# Fitting a nanobody to the helical face of a SirA family protein

How can one binder cover greasy side chains while satisfying the charges beside them? That is the problem at this mostly helical site on a SirA family protein from Micrococcales, where valine, methionine and tryptophan lie near arginine, lysine and acidic residues. All structures here are computer models, and every binding outcome is predicted from them rather than measured.

The target sequence, possibly one domain of the protein, is: MTVDARGLRCPIPVVRLARHVQELAPGDEVVVLASDPAAQWDIPAWARMKGHVCSAAEVTHDPWEVRFVVTVVS

The starting nanobody is: QVQLVQSGGGLVQAGGSLRLSCAASVRIDSINVLGWYRQAPGKQRELVADIDSEDDPYYADSGKGRFTISRDNAKNTVYLQMNRLKPEDTAVYYCHALIYRGGPHEAWGQGTQVTVSS

Here is the predicted structure of the unmutated complex.
Amino acid sequence: MTVDARGLRCPIPVVRLARHVQELAPGDEVVVLASDPAAQWDIPAWARMKGHVCSAAEVTHDPWEVRFVVTVVS
Amino acid sequence: QVQLVQSGGGLVQAGGSLRLSCAASVRIDSINVLGWYRQAPGKQRELVADIDSEDDPYYADSGKGRFTISRDNAKNTVYLQMNRLKPEDTAVYYCHALIYRGGPHEAWGQGTQVTVSS
Repeated sequence: MTVDARGLRCPIPVVRLARHVQELAPGDEVVVLASDPAAQWDIPAWARMKGHVCSAAEVTHDPWEVRFVVTVVS
Repeated sequence: QVQLVQSGGGLVQAGGSLRLSCAASVRIDSINVLGWYRQAPGKQRELVADIDSEDDPYYADSGKGRFTISRDNAKNTVYLQMNRLKPEDTAVYYCHALIYRGGPHEAWGQGTQVTVSS
């Protein structure tokens, strides 16, 4: 599953992610894409607050975007 | 610290309606997401509906078409209108706020029981 939140300003990427994660089971993975630089902090911080596992940020350029993999724990 | 005070709820027959209210201790236009979760006995807490600061609502499938979330900024209150209630809607309903201010913060209301009899 991929949550494409590119073009959205924070915290909307996290809002979209949270809505989708609610329907997932423990062990499921979701890929999230964002292009607001604040997402580099907001997404991992949200995952940590909820107790999920969040990958390191995978940043690409031209255009700038970031990719995370979030693993649902509970 | 954000405090959420809930009102509404109670016992209703199937097919009936209830409106839940949740008043916030801060201006709700400063809260990034407001919504409701519910928890039935023996089940995990699940999202029912939320609304963001741009008035974009989201509804979980369980209540889609029957539930309406709205907010009144003047009263610092968010509402959940629940119509055509079913016994399966029986749960404790919790108001929830997500605030990004130097990172994510959550607040939860005290919970209100909704019981739908057949």

Residues are numbered sequentially along each chain, not by an antibody scheme. Each mutant is built from and compared with the reference, the best design so far.

## Across the helical face

What happens with the nanobody swaps V33I and L98E? V33 in CDR1 rests on the target's V15, and L98 in CDR3 only grazes its M49. Predicted affinity rises sharply, and this mutant becomes the reference. The nanobody shifts, leaving I33 with faint contacts. E98 forms a salt bridge with the target's K50, hydrogen-bonds to its W46 and lies against M49, while framework residue Y37 also reaches that lysine. An acid plausibly suits this spot beside a positive charge and an indole NH, though the swaps are not tested separately.

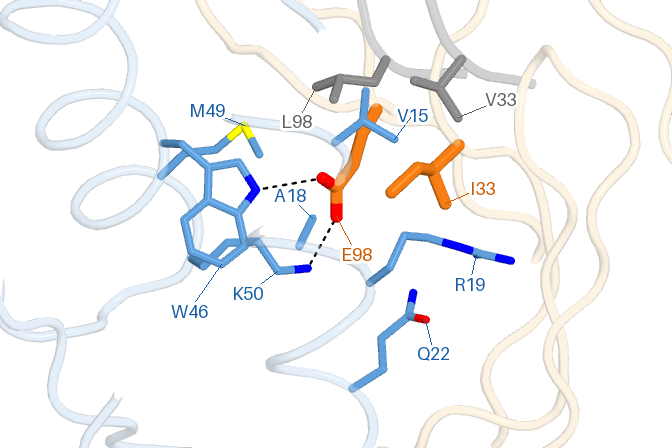
L98E and V33I, with old side chains gray, new ones orange and target residues, including V15, W46, M49 and K50, blue. Each close-up shows one of several predicted models, with close polar atoms joined by dashes; the description keeps to bonds found in a majority of the models.

How do Y58F, Y100W and E106L fare together? Y58 in CDR2 lies against the target's Q22 and E23 and hydrogen-bonds to the Q22 backbone. In CDR3, Y100 covers the target's P11, V14, V15 and W46, and E106 rests on its M49. The mutant is predicted to bind far worse, with no reliable pose. Losing the hydroxyl at 58 or crowding the patch at 100 could be responsible.

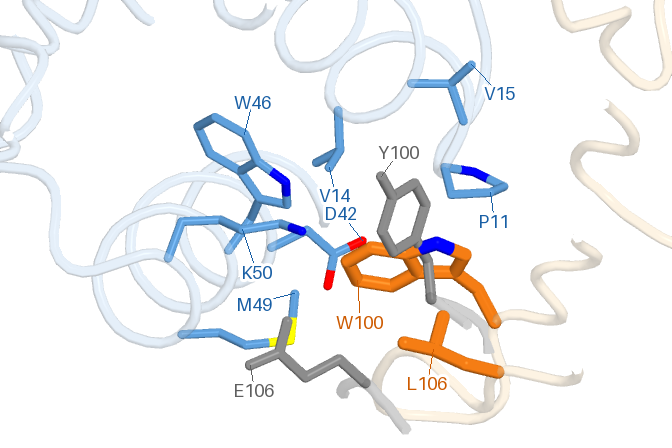
Y100W and E106L near the target's P11, V14, V15, W46 and M49.

What about D50H, Y58T and P104N? The nanobody's D50 pairs with the target's R19 and hydrogen-bonds to Q22, which Y58 also holds, while P104 in CDR3 sits on the target's A45 and W46. The predicted effect is strongly negative. All the new side chains find hydrogen bonds, H50 and T58 to Q22 and N104 to the A45 backbone, but the pose moves and Y37 loses the target's K50. The new bonds apparently cannot repay what the shift costs.

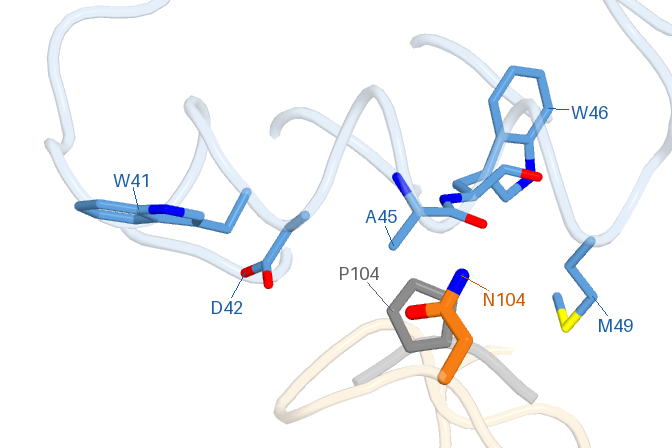
P104N beside the target's A45, W46 and M49.

## CDR3 and the nonpolar patch

What do Y100G and P104L do? The old tyrosine and proline together span the target's P11, V14, V15, A45 and W46. Predicted affinity falls steeply, and the model cannot place the nanobody with confidence. Glycine probably leaves much of the patch uncovered, and both swaps may loosen the loop.

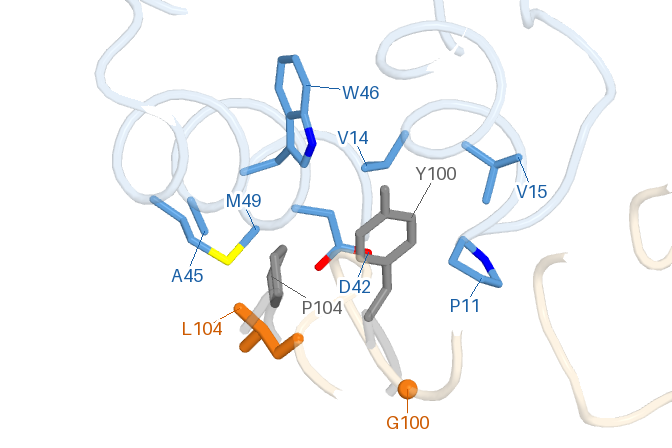
Y100G and P104L with the target's P11, V14, V15, A45 and W46.

And N32M with Y100A? N32 in CDR1 leans on the target's V15, at the edge of the area under Y100. The pair is predicted to be very harmful, again without a trustworthy pose. Alanine likely covers too little of what the ring covered, although methionine's part is unknown.

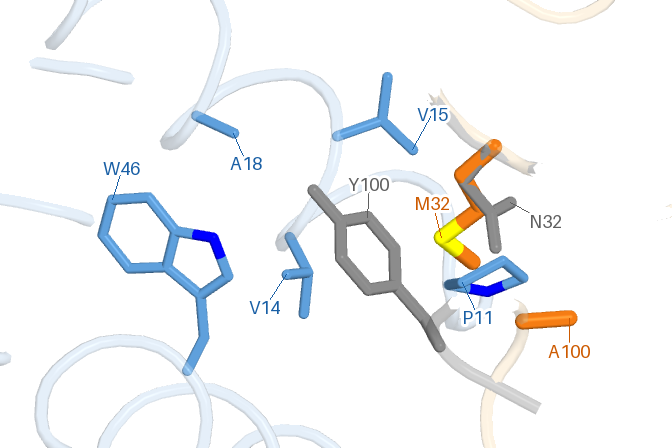
Y100A and N32M, laid onto the reference pose, near the target's P11, V14, V15 and W46.

How does the complex respond to E98F and P104V? E98 engages the target's W46, M49 and K50, and P104 touches its A45 and W46. These swaps are predicted to destabilize the complex severely, and no dependable pose emerges. Phenylalanine can make neither the salt bridge nor the hydrogen bond, a likely cause.

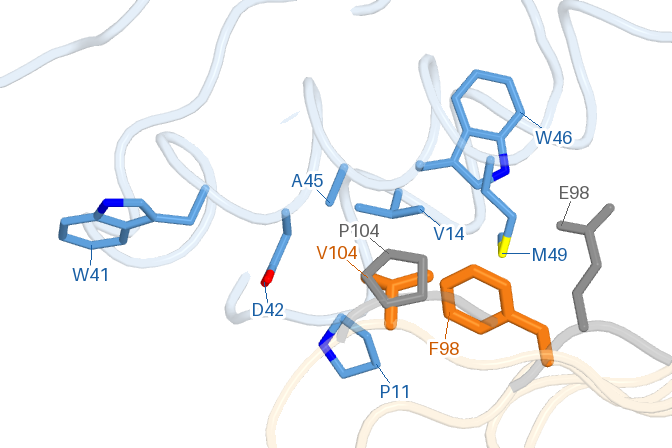
E98F and P104V near the target's A45, W46 and M49.

What if E98F comes with I33V instead? E98 has the same polar partners, and I33 only brushes the target's A18, R19 and Q22. The mutant is predicted to bind much worse. F98 settles on the target's V14 and M49, V33 returns to V15, and Y37 lets go of the target's K50. Several starting contacts reappear, suggesting that E98, perhaps helped by I33, holds the shifted pose.

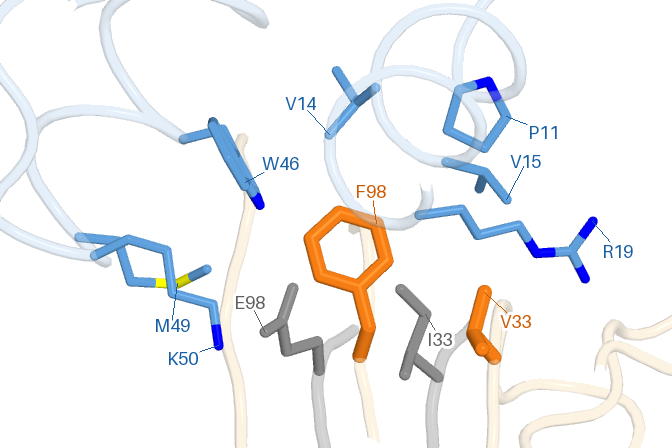
E98F and I33V among the target's V14, V15, W46, M49 and K50.

## Edges of the site and neighbors of R19

What comes of I33E, Y58F and G103Y? I33 lightly touches the target's A18, R19 and Q22, Y58 bonds to the Q22 backbone, and G103 in CDR3 skims the target's D42. Predicted affinity drops a long way, with no convincing pose. A new charge, a missing hydroxyl and a ring in place of glycine are all possible causes.

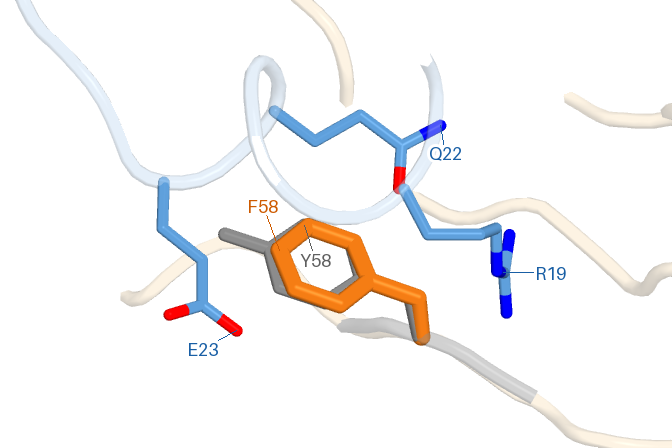
Y58F, laid onto the reference pose, by the target's R19, Q22 and E23.

How do I33V, E98D and P104I work out? I33 makes only light contact, E98 reaches the target's W46 and K50, and P104 lies on its A45 and W46. The predicted effect is heavily negative, and the pose is uncertain. Aspartate keeps the charge but may be too short for both partners, though the other swaps could contribute.

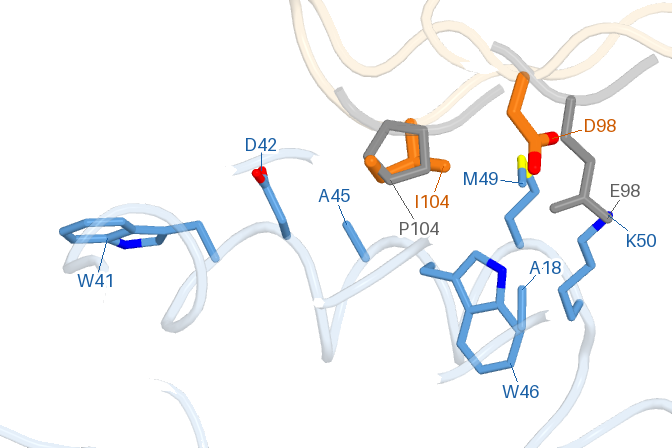
P104I and E98D near the target's A45, W46, M49 and K50.

What follows from D50S and H105Q? D50 in CDR2 has a salt bridge to the target's R19 and a hydrogen bond to Q22, while H105 in CDR3 grazes its M49. This mutant is predicted to bind better and becomes the reference. S50 hydrogen-bonds to both R19 and Q22, and Q105 remains peripheral. With the nanobody's D52 already near R19, a small neutral group may serve at a lower cost in shedding water, but neither swap is isolated.

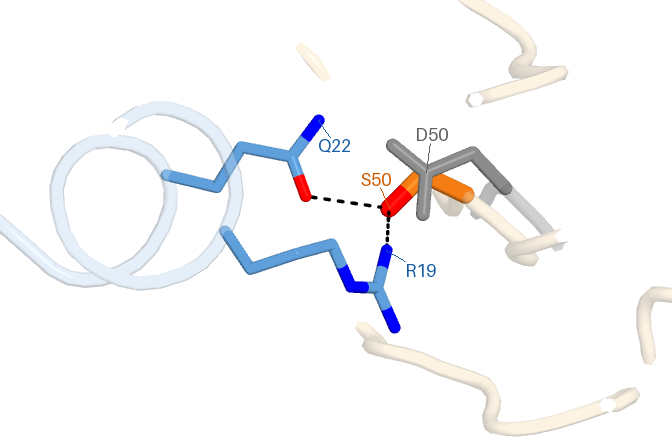
D50S beside the target's R19 and Q22.

What do S53D, P104I and Q105H bring? S53 in CDR2 has no lasting contact, P104 now touches the target's A45, W46 and M49, and Q105 skims M49. The set is predicted to stabilize the complex and is carried forward as the reference. I104 extends its coverage to the target's V14 and D42, while D53 and H105 make slight contact. The nanobody's P57 gains a backbone hydrogen bond to R19, and Y100 gains a bond to W46. Fuller packing by isoleucine is a plausible reason, which suggests that the earlier mutant containing it suffered from its companion swaps.

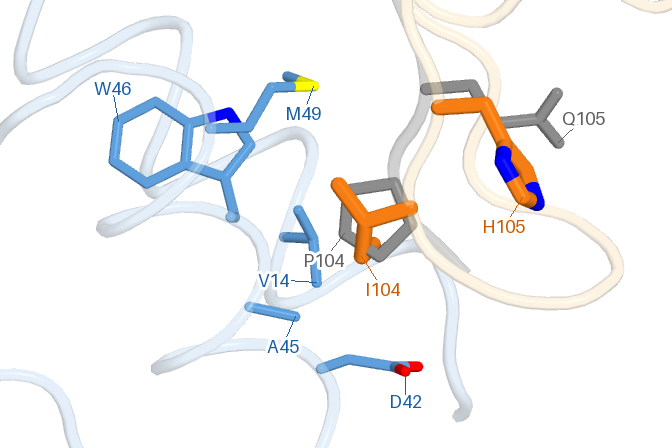
P104I and Q105H with the target's V14, D42, A45, W46 and M49.

## The CDR2 and CDR3 flanks

What is the effect of Y58W and I104V? Y58 holds the target's Q22 and E23, and I104 stretches from its V14 to M49. Predicted affinity falls. W58 hydrogen-bonds to E23 but misses the Q22 backbone, and the shorter V104 no longer reaches V14. Either loss could explain the decline.

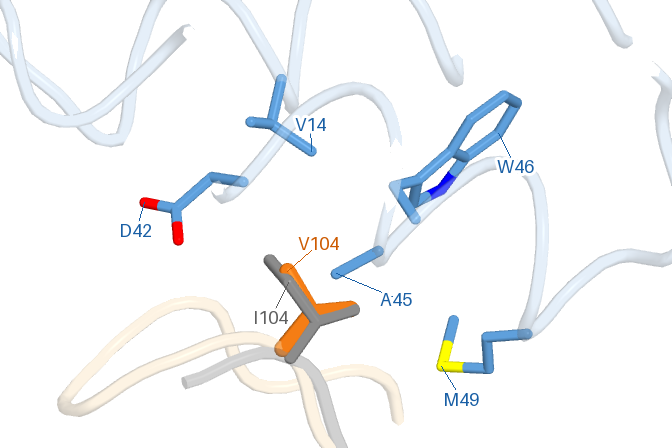
I104V against the target's V14, D42, A45, W46 and M49.

How about D52E, Y58A and E106D? D52 forms a salt bridge with the target's R19, Y58 lies along its Q22 and E23, and E106 rests on M49. The combination is predicted to be harmful. Both new acids keep the old contacts, but A58 merely brushes R19, and the P57 backbone bond and some packing elsewhere disappear. Removing the ring seems the likeliest cause.

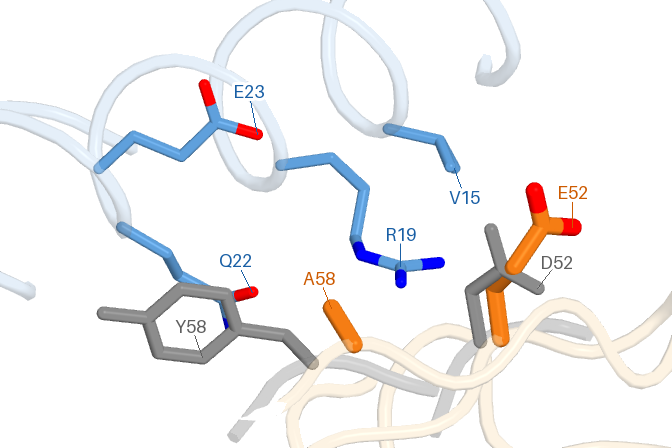
D52E and Y58A near the target's R19, Q22 and E23.

Where do S50K and Y100M lead? S50 now hydrogen-bonds to the target's Q22, and Y100 both covers the nonpolar patch and bonds to the target's W46. The mutant is predicted to bind far worse. M100 keeps P11, V14 and V15 but loses W46. The new lysine still bonds to Q22, yet brings positive charge near R19, which D52 no longer lies against. Both changes may hurt.

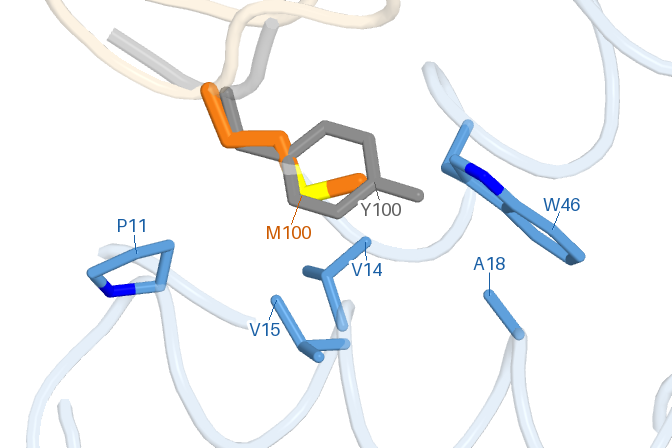
Y100M with the target's P11, V14, V15 and W46.

What changes with D53L and I104F? D53 just grazes the target's V15, while I104 covers its V14, D42, A45, W46 and M49. Predicted affinity falls sharply. L53 finds no steady partner, and F104 touches only the target's M49 and K50. The hydrogen bonds from Y37, P57 and Y58 vanish, so the ring may fit poorly enough to disturb the wider interface.

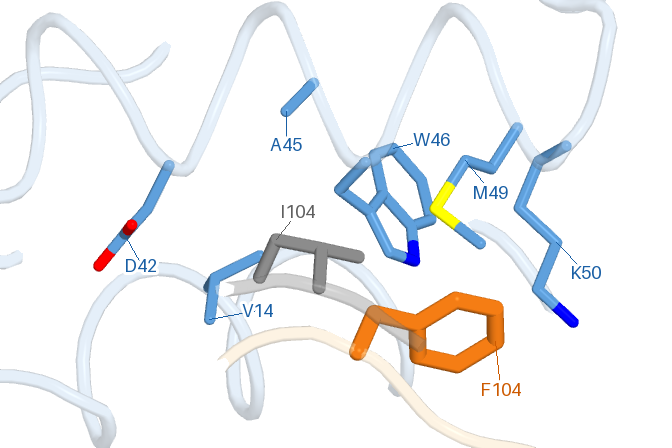
I104F near the target's V14, A45, W46, M49 and K50.

What results from P57V, Y58F and H96F? P57 and Y58 hydrogen-bond to the target's R19 and Q22 respectively, and H96 in CDR3 brushes its K50. The predicted effect is strongly negative. F58 keeps the packing without the hydrogen bond, V57 loses its bond too, and F96 has no stable contact. The nanobody's E106 gains a salt bridge to the target's K50, apparently too little to offset the losses in CDR2.

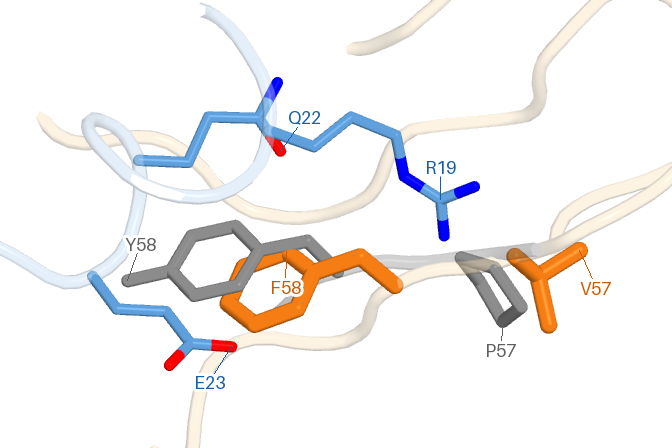
Y58F and P57V beside the target's R19, Q22 and E23.

## The whole interface

The best design carries V33I, D50S, S53D, L98E and P104I. It is predicted to bind far better than the starting nanobody, with a confidently modeled interface.

Its sequence is: QVQLVQSGGGLVQAGGSLRLSCAASVRIDSINILGWYRQAPGKQRELVASIDDEDDPYYADSGKGRFTISRDNAKNTVYLQMNRLKPEDTAVYYCHAEIYRGGIHEAWGQGTQVTVSS

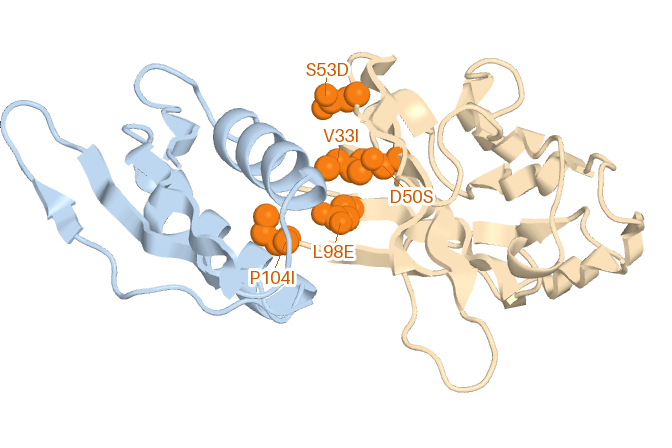
The final complex, with the target pale blue, the nanobody pale orange and side chains that differ from the start as orange spheres.

What does this target want from a binder? In CDR3, the predictions favor glutamate at 98 to meet the target's W46 and K50, supported by framework Y37. They favor tyrosine at 100 over the target's P11, V14, V15 and W46, and isoleucine at 104 to fill the space from V14 to M49. In CDR2, they favor a small polar residue at 50 for the target's Q22, an acid at 52 and backbone bonds from 56 and 57 for its R19, and tyrosine at 58 for Q22 and E23.

The predictions argue against replacing either CDR tyrosine, shortening or removing the acid at 98, placing lysine or histidine at 50, and putting an aromatic ring at 104. Because every mutant combines swaps, these preferences are inferences, firmest where several mutants agree, as at 58, 98 and 100.